# A nanobody against a helical patch on a bacterial DUF6471 protein

A valine near the end of a helix is the landmark of this site, with side chains from the nanobody's framework, CDR2 and CDR3 gathered around it. It belongs to the target, a bacterial DUF6471 domain-containing protein, shown here as what may be a single domain. All the structures and binding effects that follow come from a prediction model, and none has been measured at the bench.

Target sequence: MSQDWERKVKGMLKAELKRRDVTYQQLAEKLAVIGVSETPENIANKISRGRFSAVFLVQCLEVIGVTNVRLD

Starting nanobody: QVQLQESGGGLVQAGGSLRLSCAAAGRIGSAIGVGWFRQAPGKEREFVGTMTSIGNAIYYADSVKGRFIISRDNAKNTVYLQMNSLKPEDTAVYYCAAIFRDPNEDYVDVYWGQGTQVTVSS

Predicted starting complex, target first:
């Protein structure tokens, strides 16, 4: 089911943000420096749905310093 | 802490050029990205352009594309913004911002310069 995969992807990104204590506002600021324009509200919507692109995911992981992601 | 220092601002006539510099003591080589922003009086700060380590890419706002050029001198730990064909609309305080992966800490932070004034007269 696509909902199960969406839940896994959002859980993965939310876990990394929580581990690093990064708010959506802070994430938006970090993304802006690399030229990715996202409001905190749009970030929250994308993450809540779990329907963001792989590009968006990698951009987020990069600006919060994630080099490895565990799928388990 | 990382300190960013902008320089090169000033007064210039429309059609002229300026080159801004953003120098970072000791850590520019670990930057995930170095971007330029500007804020005109009474307006929100806006994105101008950025240089990222991701894909060695440079991105520009549409309003400056073709006129502004970002470049980097790693030996001097400096990023430049070459501004050509300047217009009165380019008048603003220009800020550099950098996002670094801290080698001693397990986090990434954003650092801002103090800004440099650019005034383009008609």
């Amino acid at each position: 089911m696509s909902q199960d995969w969406e839940r896994k992807v959002k859980g993965m990104l939310k876990a990394e943000l929580k581990r690093r204590d990064v708010t959506y506002q802070q994430l938006a600021e970090k993304l802006a420096v690399i030229g990715v324009s996202e409001t905190p509200e749009n970030i929250a919507n994308k993450i809540s749905r779990g329907r963001f692109s792989a590009v968006f995911l990698v951009q987020c992981l990069e600006v919060i310093g994630v080099t490895n992601v565990r799928l388990d | 802490q990382v300190q960013l220092q902008e320089s090169g601002g000033g007064l210039v006539q429309a059609g002229g050029s300026l080159r801004l510099s953003c120098a970072a003591a000791g850590r520019i080589g670990s930057a995930i990205g170095v971007g330029w922003f500007r804020q005109a009086p009474g307006k929100e700060r806006e994105f101008v352009g950025t240089m990222t380590s991701i894909g060695n890419a440079i991105y520009y706002a549409d309003s400056v594309k073709g006129r502004f050029i970002i470049s980097r001198d790693n030996a001097k730990n400096t990023v430049y913004l070459q501004m050509n064909s300047l217009k009165p609309e380019d008048t603003a305080v220009y800020y550099c911002a950098a996002i670094f992966r801290d080698p001693n800490e397990d986090y990434v932070d954003v650092y801002w310069g103090q800004g440099t004034q650019v005034t383009v007269s008609s």

Numbering runs sequentially along each chain and follows no antibody scheme. The valine is target V33, and with K30, I34 and V63 it forms a largely nonpolar patch bordered by the acidic E29 and E62. From the binder's framework, F37 lies against target A32 and V33, F47 covers target G35, and W112 hydrogen-bonds to target E29. Each mutant is built on the best design so far and compared with it.

## G35K

With G35K in the binder's CDR1, predicted affinity falls steeply. The glycine only grazes target V33, and the lysine mutant has no reliable pose. A glycine this close to the target may be leaving room for it, in which case a long, charged side chain would be in the way.

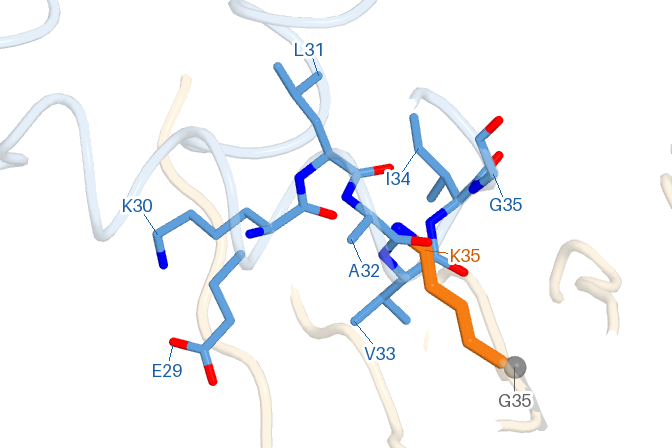
Binder G35K, laid onto the earlier pose near target E29 through G35, with the old side chain gray, the new one orange and target residues blue. Throughout, dashed lines are the polar contacts of just the one model drawn; only those that persist from model to model count as bonds in the text.

## Y59T

The CDR2 swap Y59T ranks about level with the starting design and is not kept. The tyrosine brushes target I34, while the shorter threonine makes no lasting contact, and binder F37 also loses its packing against target V33. Neither contact appears to count for much.

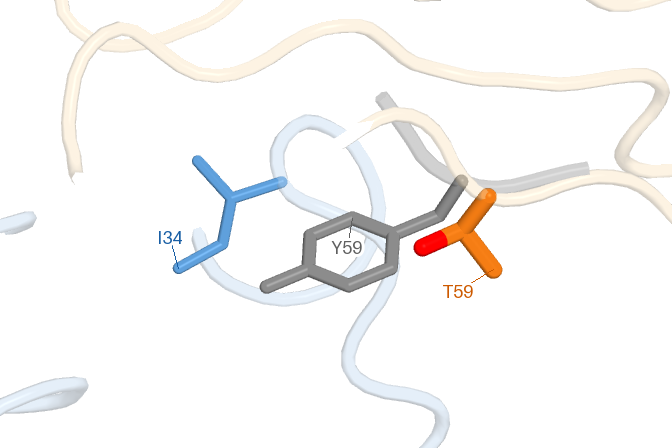
Binder Y59T beside target I34.

## T50I and I99V

Together, T50I and I99V are computed to be strongly unfavorable. Binder T50, in CDR2, hydrogen-bonds to the backbone of target V33 and rests on I34. Binder I99, in CDR3, lies against target K30, V33 and V63. Isoleucine cannot make that hydrogen bond and valine shortens the reach at 99, but with both changed and no dependable pose, I cannot divide the blame.

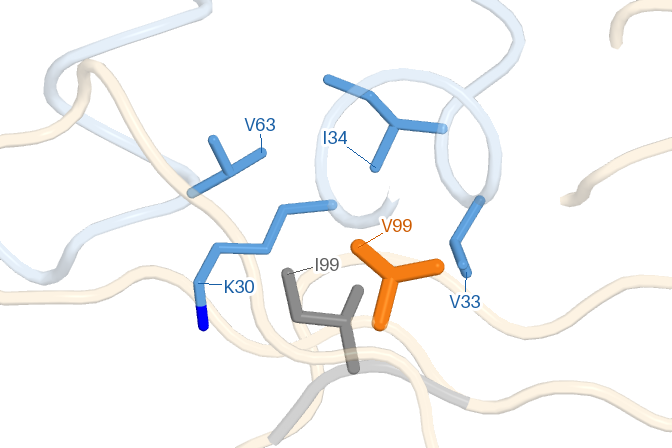
Binder I99V, laid onto the earlier pose, with target K30, V33, I34 and V63.

## T52I and R101L

The mutant carrying T52I and R101L ranks far lower, and the model cannot place it with confidence. Beforehand, T52 in the binder's CDR2 leans on target I34, and R101 in CDR3 forms a salt bridge with target E62. Leucine gives up that charge pairing, though this mutant alone cannot separate the two swaps.

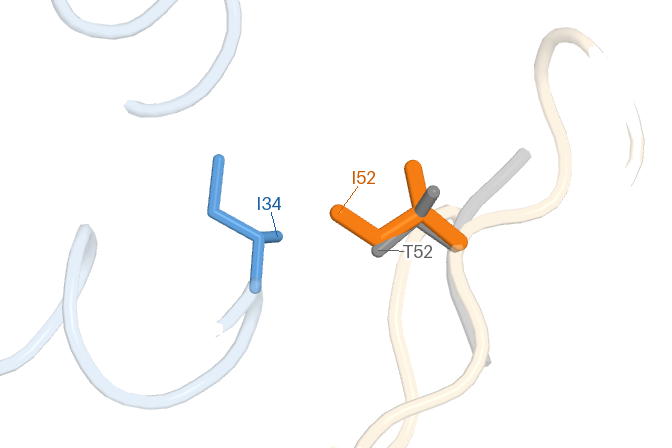
Binder T52I, laid onto the earlier pose, beside target I34.

## G35I

Predicted affinity falls sharply with G35I. The binder glycine's light touch on target V33 again gives way to an uncertain pose. Isoleucine should suit a valine neighbor chemically, yet it fares as poorly as lysine, so I read the problem as bulk more than charge.

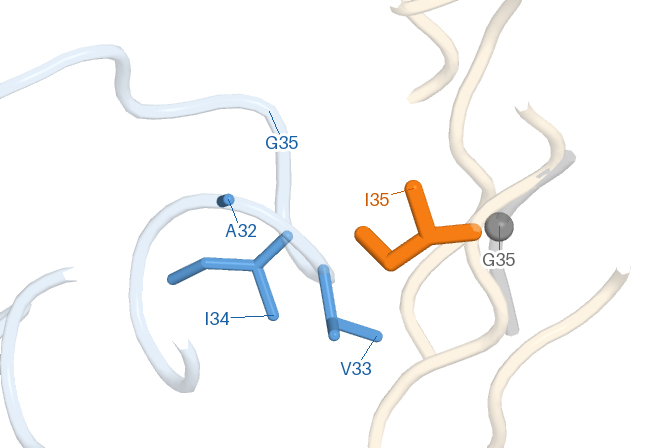
Binder G35I, laid onto the earlier pose, near target A32, V33, I34 and G35.

## I99F

I99F is computed to be unfavorable. The binder's isoleucine fits among target K30, V33 and V63, whereas the phenylalanine mutant has no trustworthy pose. Both residues are hydrophobic, so the broad, rigid ring is probably the wrong shape for this space.

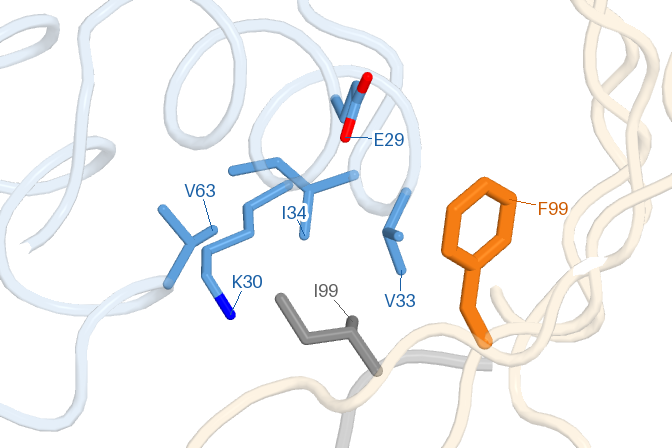
Binder I99F with target E29, K30, V33, I34 and V63.

## G33D

G33D, in the binder's CDR1, ranks much lower. This glycine just reaches target V33 and I34, and with aspartate the docking becomes uncertain. A carboxylate would be costly to bury against those nonpolar side chains, and the loop may also need glycine's conformational freedom.

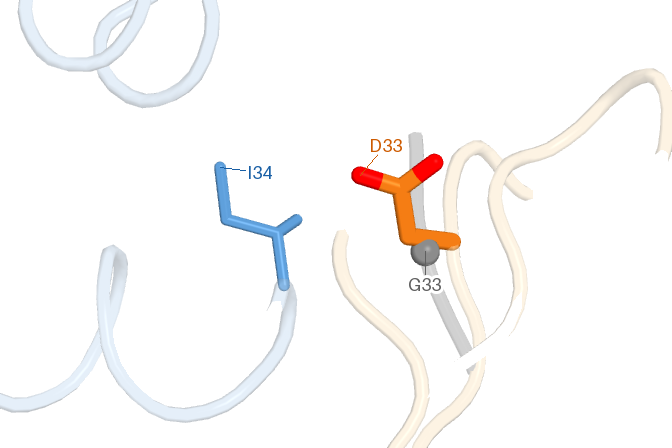
Binder G33D, laid onto the earlier pose, beside target I34.

## T50E

On its own, T50E makes predicted affinity fall a long way, leaving no credible pose. Binder T50 offers a hydroxyl to the backbone of target V33 and a nonpolar surface to I34. Glutamate is longer and charged, and normally cannot donate a hydrogen bond, so it probably serves neither purpose.

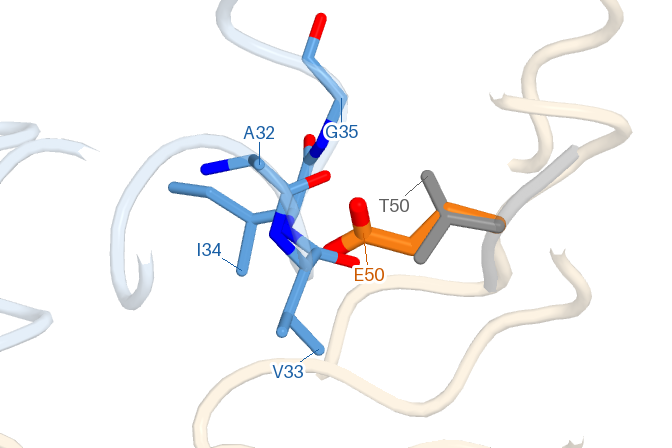
Binder T50E, laid onto the earlier pose, near target A32, V33, I34 and G35.

## T52I

T52I alone is computed to be favorable and becomes the best design so far. Like the threonine, the binder's new isoleucine sits against target I34, although binder I54 loses its contact with target E62. Isoleucine keeps the β-branch and trades the hydroxyl for hydrocarbon, which likely suits a nonpolar partner better. This result also points to R101L as the damaging half of the earlier pair.

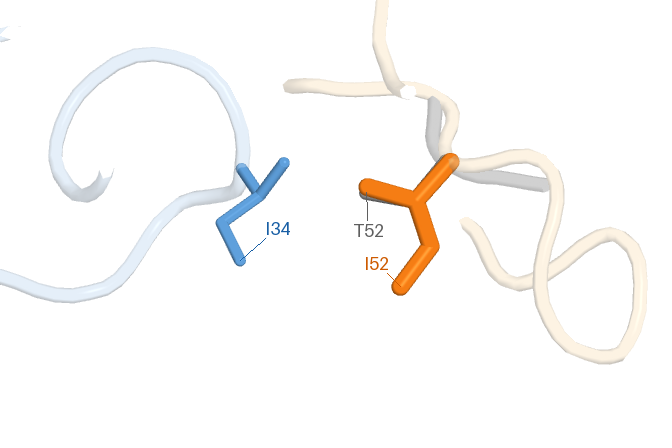
Binder T52I beside target I34.

## T50V and V110I

Combining T50V with V110I gives a mutant that ranks far lower and has no reliable pose. Valine is close to threonine in shape but lacks the hydroxyl that binder T50 presents to the backbone of target V33. Binder V110, in CDR3, nestles against target E29, K30 and V33, where isoleucine adds a carbon. From this mutant alone, either swap could be responsible.

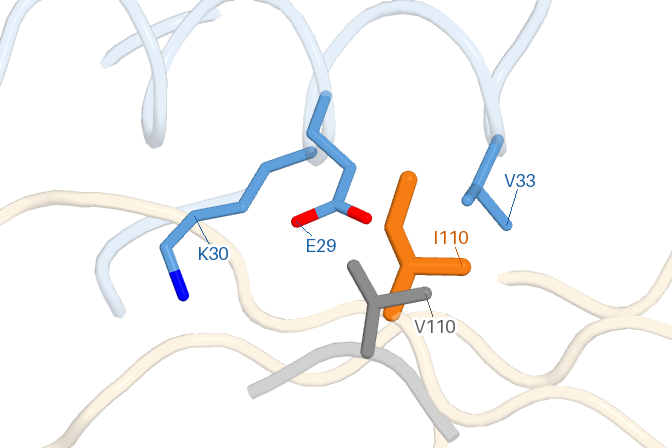
Binder V110I, laid onto the earlier pose, with target E29, K30 and V33.

## I99L

Predicted affinity rises with I99L, which is carried forward alongside T52I. The binder's leucine meets the same target residues as the isoleucine, K30, V33 and V63, so the contacts do not explain the gain. Moving the branch one carbon outward may improve the fit without the bulk of phenylalanine.

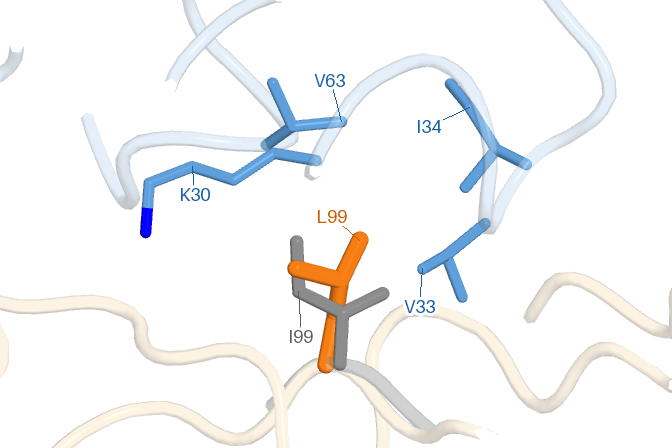
Binder I99L with target K30, V33, I34 and V63.

## V110I

By itself, V110I leaves predicted affinity essentially unchanged, and the valine stays. Either binder side chain lies against target E29, K30 and V33, so there seems to be room for the extra carbon but no reward for it. The background now includes L99, but this tolerance suggests that T50V, and its missing hydroxyl, caused the earlier loss.

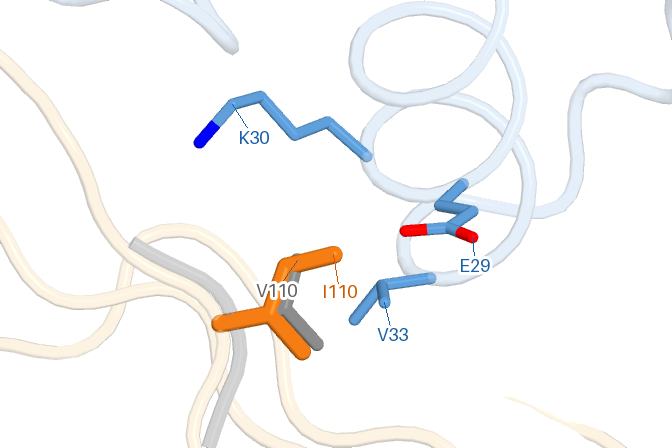
Binder V110I with target E29, K30 and V33.

## I52L and L99Q

The pair I52L and L99Q is computed to be highly unfavorable, and the pose becomes doubtful. The first swap reshapes the binder side chain resting on target I34. The second brings a polar amide to where leucine meets target K30, V33 and V63. I suspect the amide more, but neither swap is tested alone.

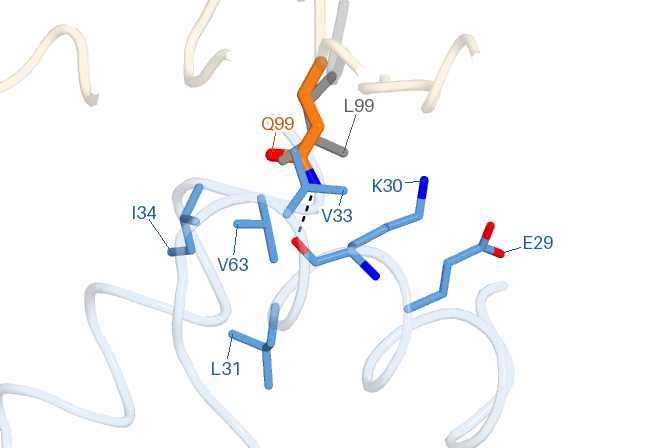
Binder L99Q with target E29, K30, L31, V33, I34 and V63.

## G55N and Y107R

With G55N and Y107R, the mutant ranks higher, and both swaps join the best design so far. Binder position 55, in CDR2, has no persistent target contact as glycine or asparagine. In CDR3, Y107 has none either, while the arginine just skims target I64. So little contact hardly explains the gain, and neither swap can be given the credit.

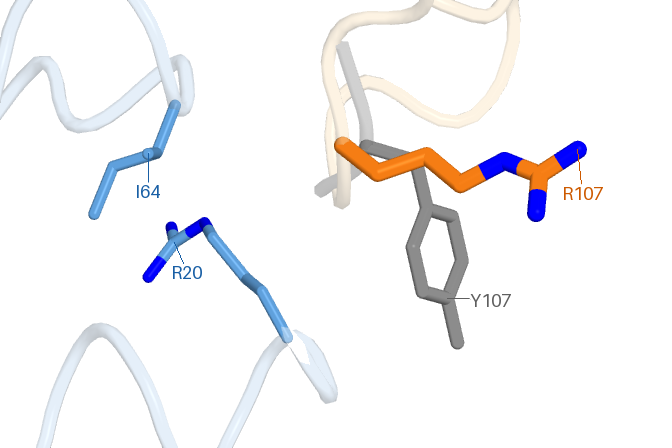
Binder Y107R near target R20 and I64.

## D102N and D106Q

D102N with D106Q ranks about the same, and both CDR3 aspartates are retained. Binder position 102 makes no regular contact in either form. Binder D106 hydrogen-bonds through its backbone to target R20, whereas the glutamine only brushes that arginine. The hydrogen bond and the negative charges look dispensable here, unless the swaps offset each other.

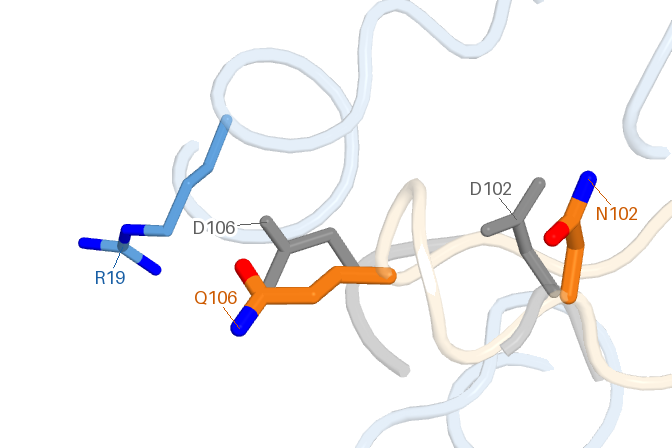
Binder D106Q and D102N, shown with target R19.

## F100Y

F100Y is computed to be neutral and is not adopted. Although it directly follows L99 in the binder's CDR3, neither ring keeps up any contact with the target, so the added hydroxyl has no evident partner there.

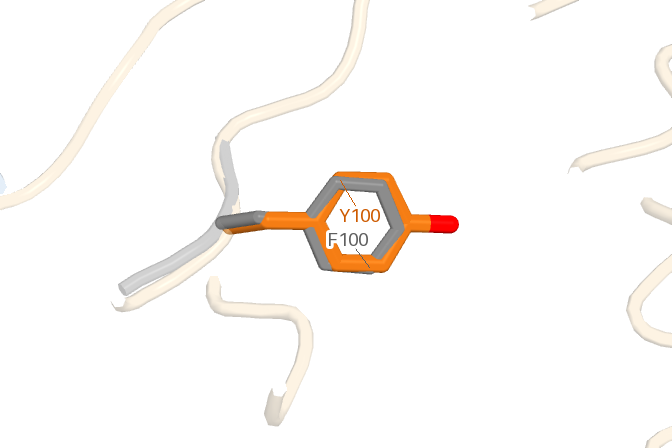
Binder F100Y, with no target residue near enough to draw.

## V108T

With V108T, predicted affinity rises, and this mutant becomes the best design so far. The binder's valine, in CDR3, packs against target V63 and I64 and hydrogen-bonds through its backbone to K30. Threonine preserves all of that and adds hydrogen bonds to target K30 and to the backbone of V63. The likely benefit is a hydroxyl that satisfies nearby polar groups with almost no change of shape.

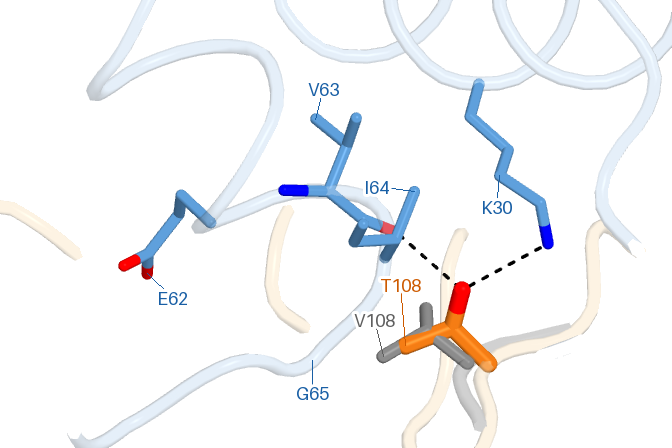
Binder V108T with target K30, E62, V63, I64 and G65.

## I28V

Predicted affinity holds steady with I28V, so the isoleucine remains. This position in the binder's CDR1 does not engage the target with either side chain, and trimming a carbon there seems to matter little.

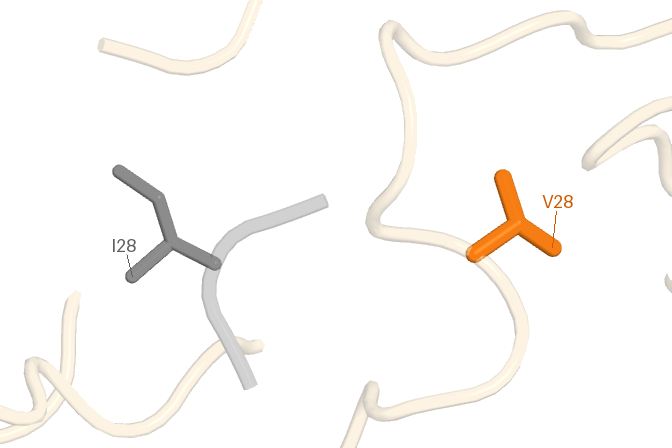
Binder I28V, the old binder laid onto the new pose, with no target residue near enough to draw.

## G35L and L99Q

G35L together with L99Q ranks far lower and yields no convincing pose. Leucine adds bulk where the binder's glycine grazes target V33, and glutamine makes the contact with target K30, V33 and V63 polar. The loss agrees with the earlier mutants carrying bulk at 35 or glutamine at 99, though it isolates neither effect.

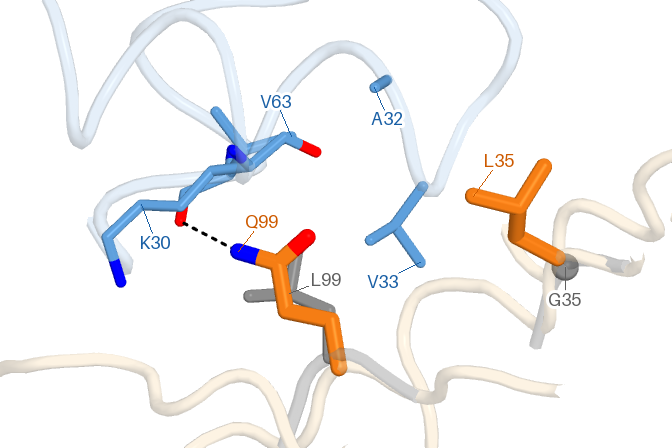
Binder L99Q and G35L with target K30, A32, V33 and V63.

## The final design

The best design overall carries T52I, G55N, I99L, Y107R and V108T. It ranks far higher than the starting nanobody, and its interface is predicted with confidence.

Final nanobody: QVQLQESGGGLVQAGGSLRLSCAAAGRIGSAIGVGWFRQAPGKEREFVGTMISINNAIYYADSVKGRFIISRDNAKNTVYLQMNSLKPEDTAVYYCAALFRDPNEDRTDVYWGQGTQVTVSS

Some contacts differ from the start even where the binder residue is unchanged. R101 now rests on target G65 and hydrogen-bonds to its backbone instead of pairing with E62, and D106 forms salt bridges with target R19 and R20.

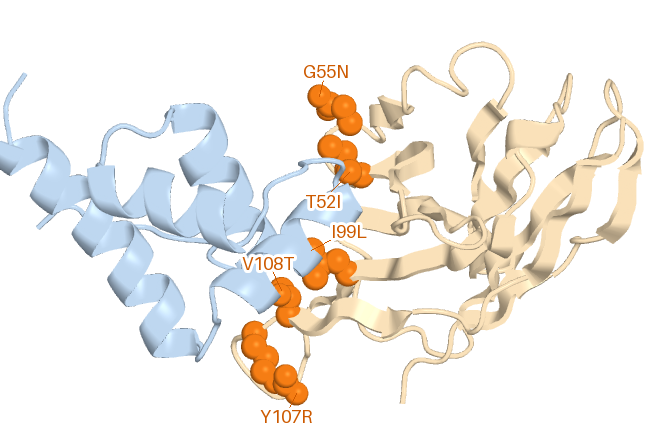
The whole final complex, with the target pale blue, the binder pale orange and the side chains that differ from the start as orange spheres.

## What this target wants from a binder

The predictions favor medium-sized aliphatic side chains over the target's nonpolar patch: leucine at binder 99 against K30, V33 and V63, isoleucine at 52 against I34, and valine or isoleucine at 110 against E29, K30 and V33. The binder's F37, F47 and W112 complete the interface at target A32, G35 and E29, though they are never varied.

Where the target offers backbone hydrogen bonds, the model prefers threonine, at binder 50 for V33 and at 108 for V63 and nearby K30. Arginine at 101 appears worth keeping, even though its partner changes. N55 and R107 are favored as a pair, for no clear reason, while the swaps tried at binder 28, 59, 100, 102 and 106 make little predicted difference.

The predictions argue against adding bulk or charge at the binder's glycines 33 and 35, replacing T50, or placing an aromatic ring at 99. Glutamine at 99 is also suspect, although it is only seen alongside other swaps.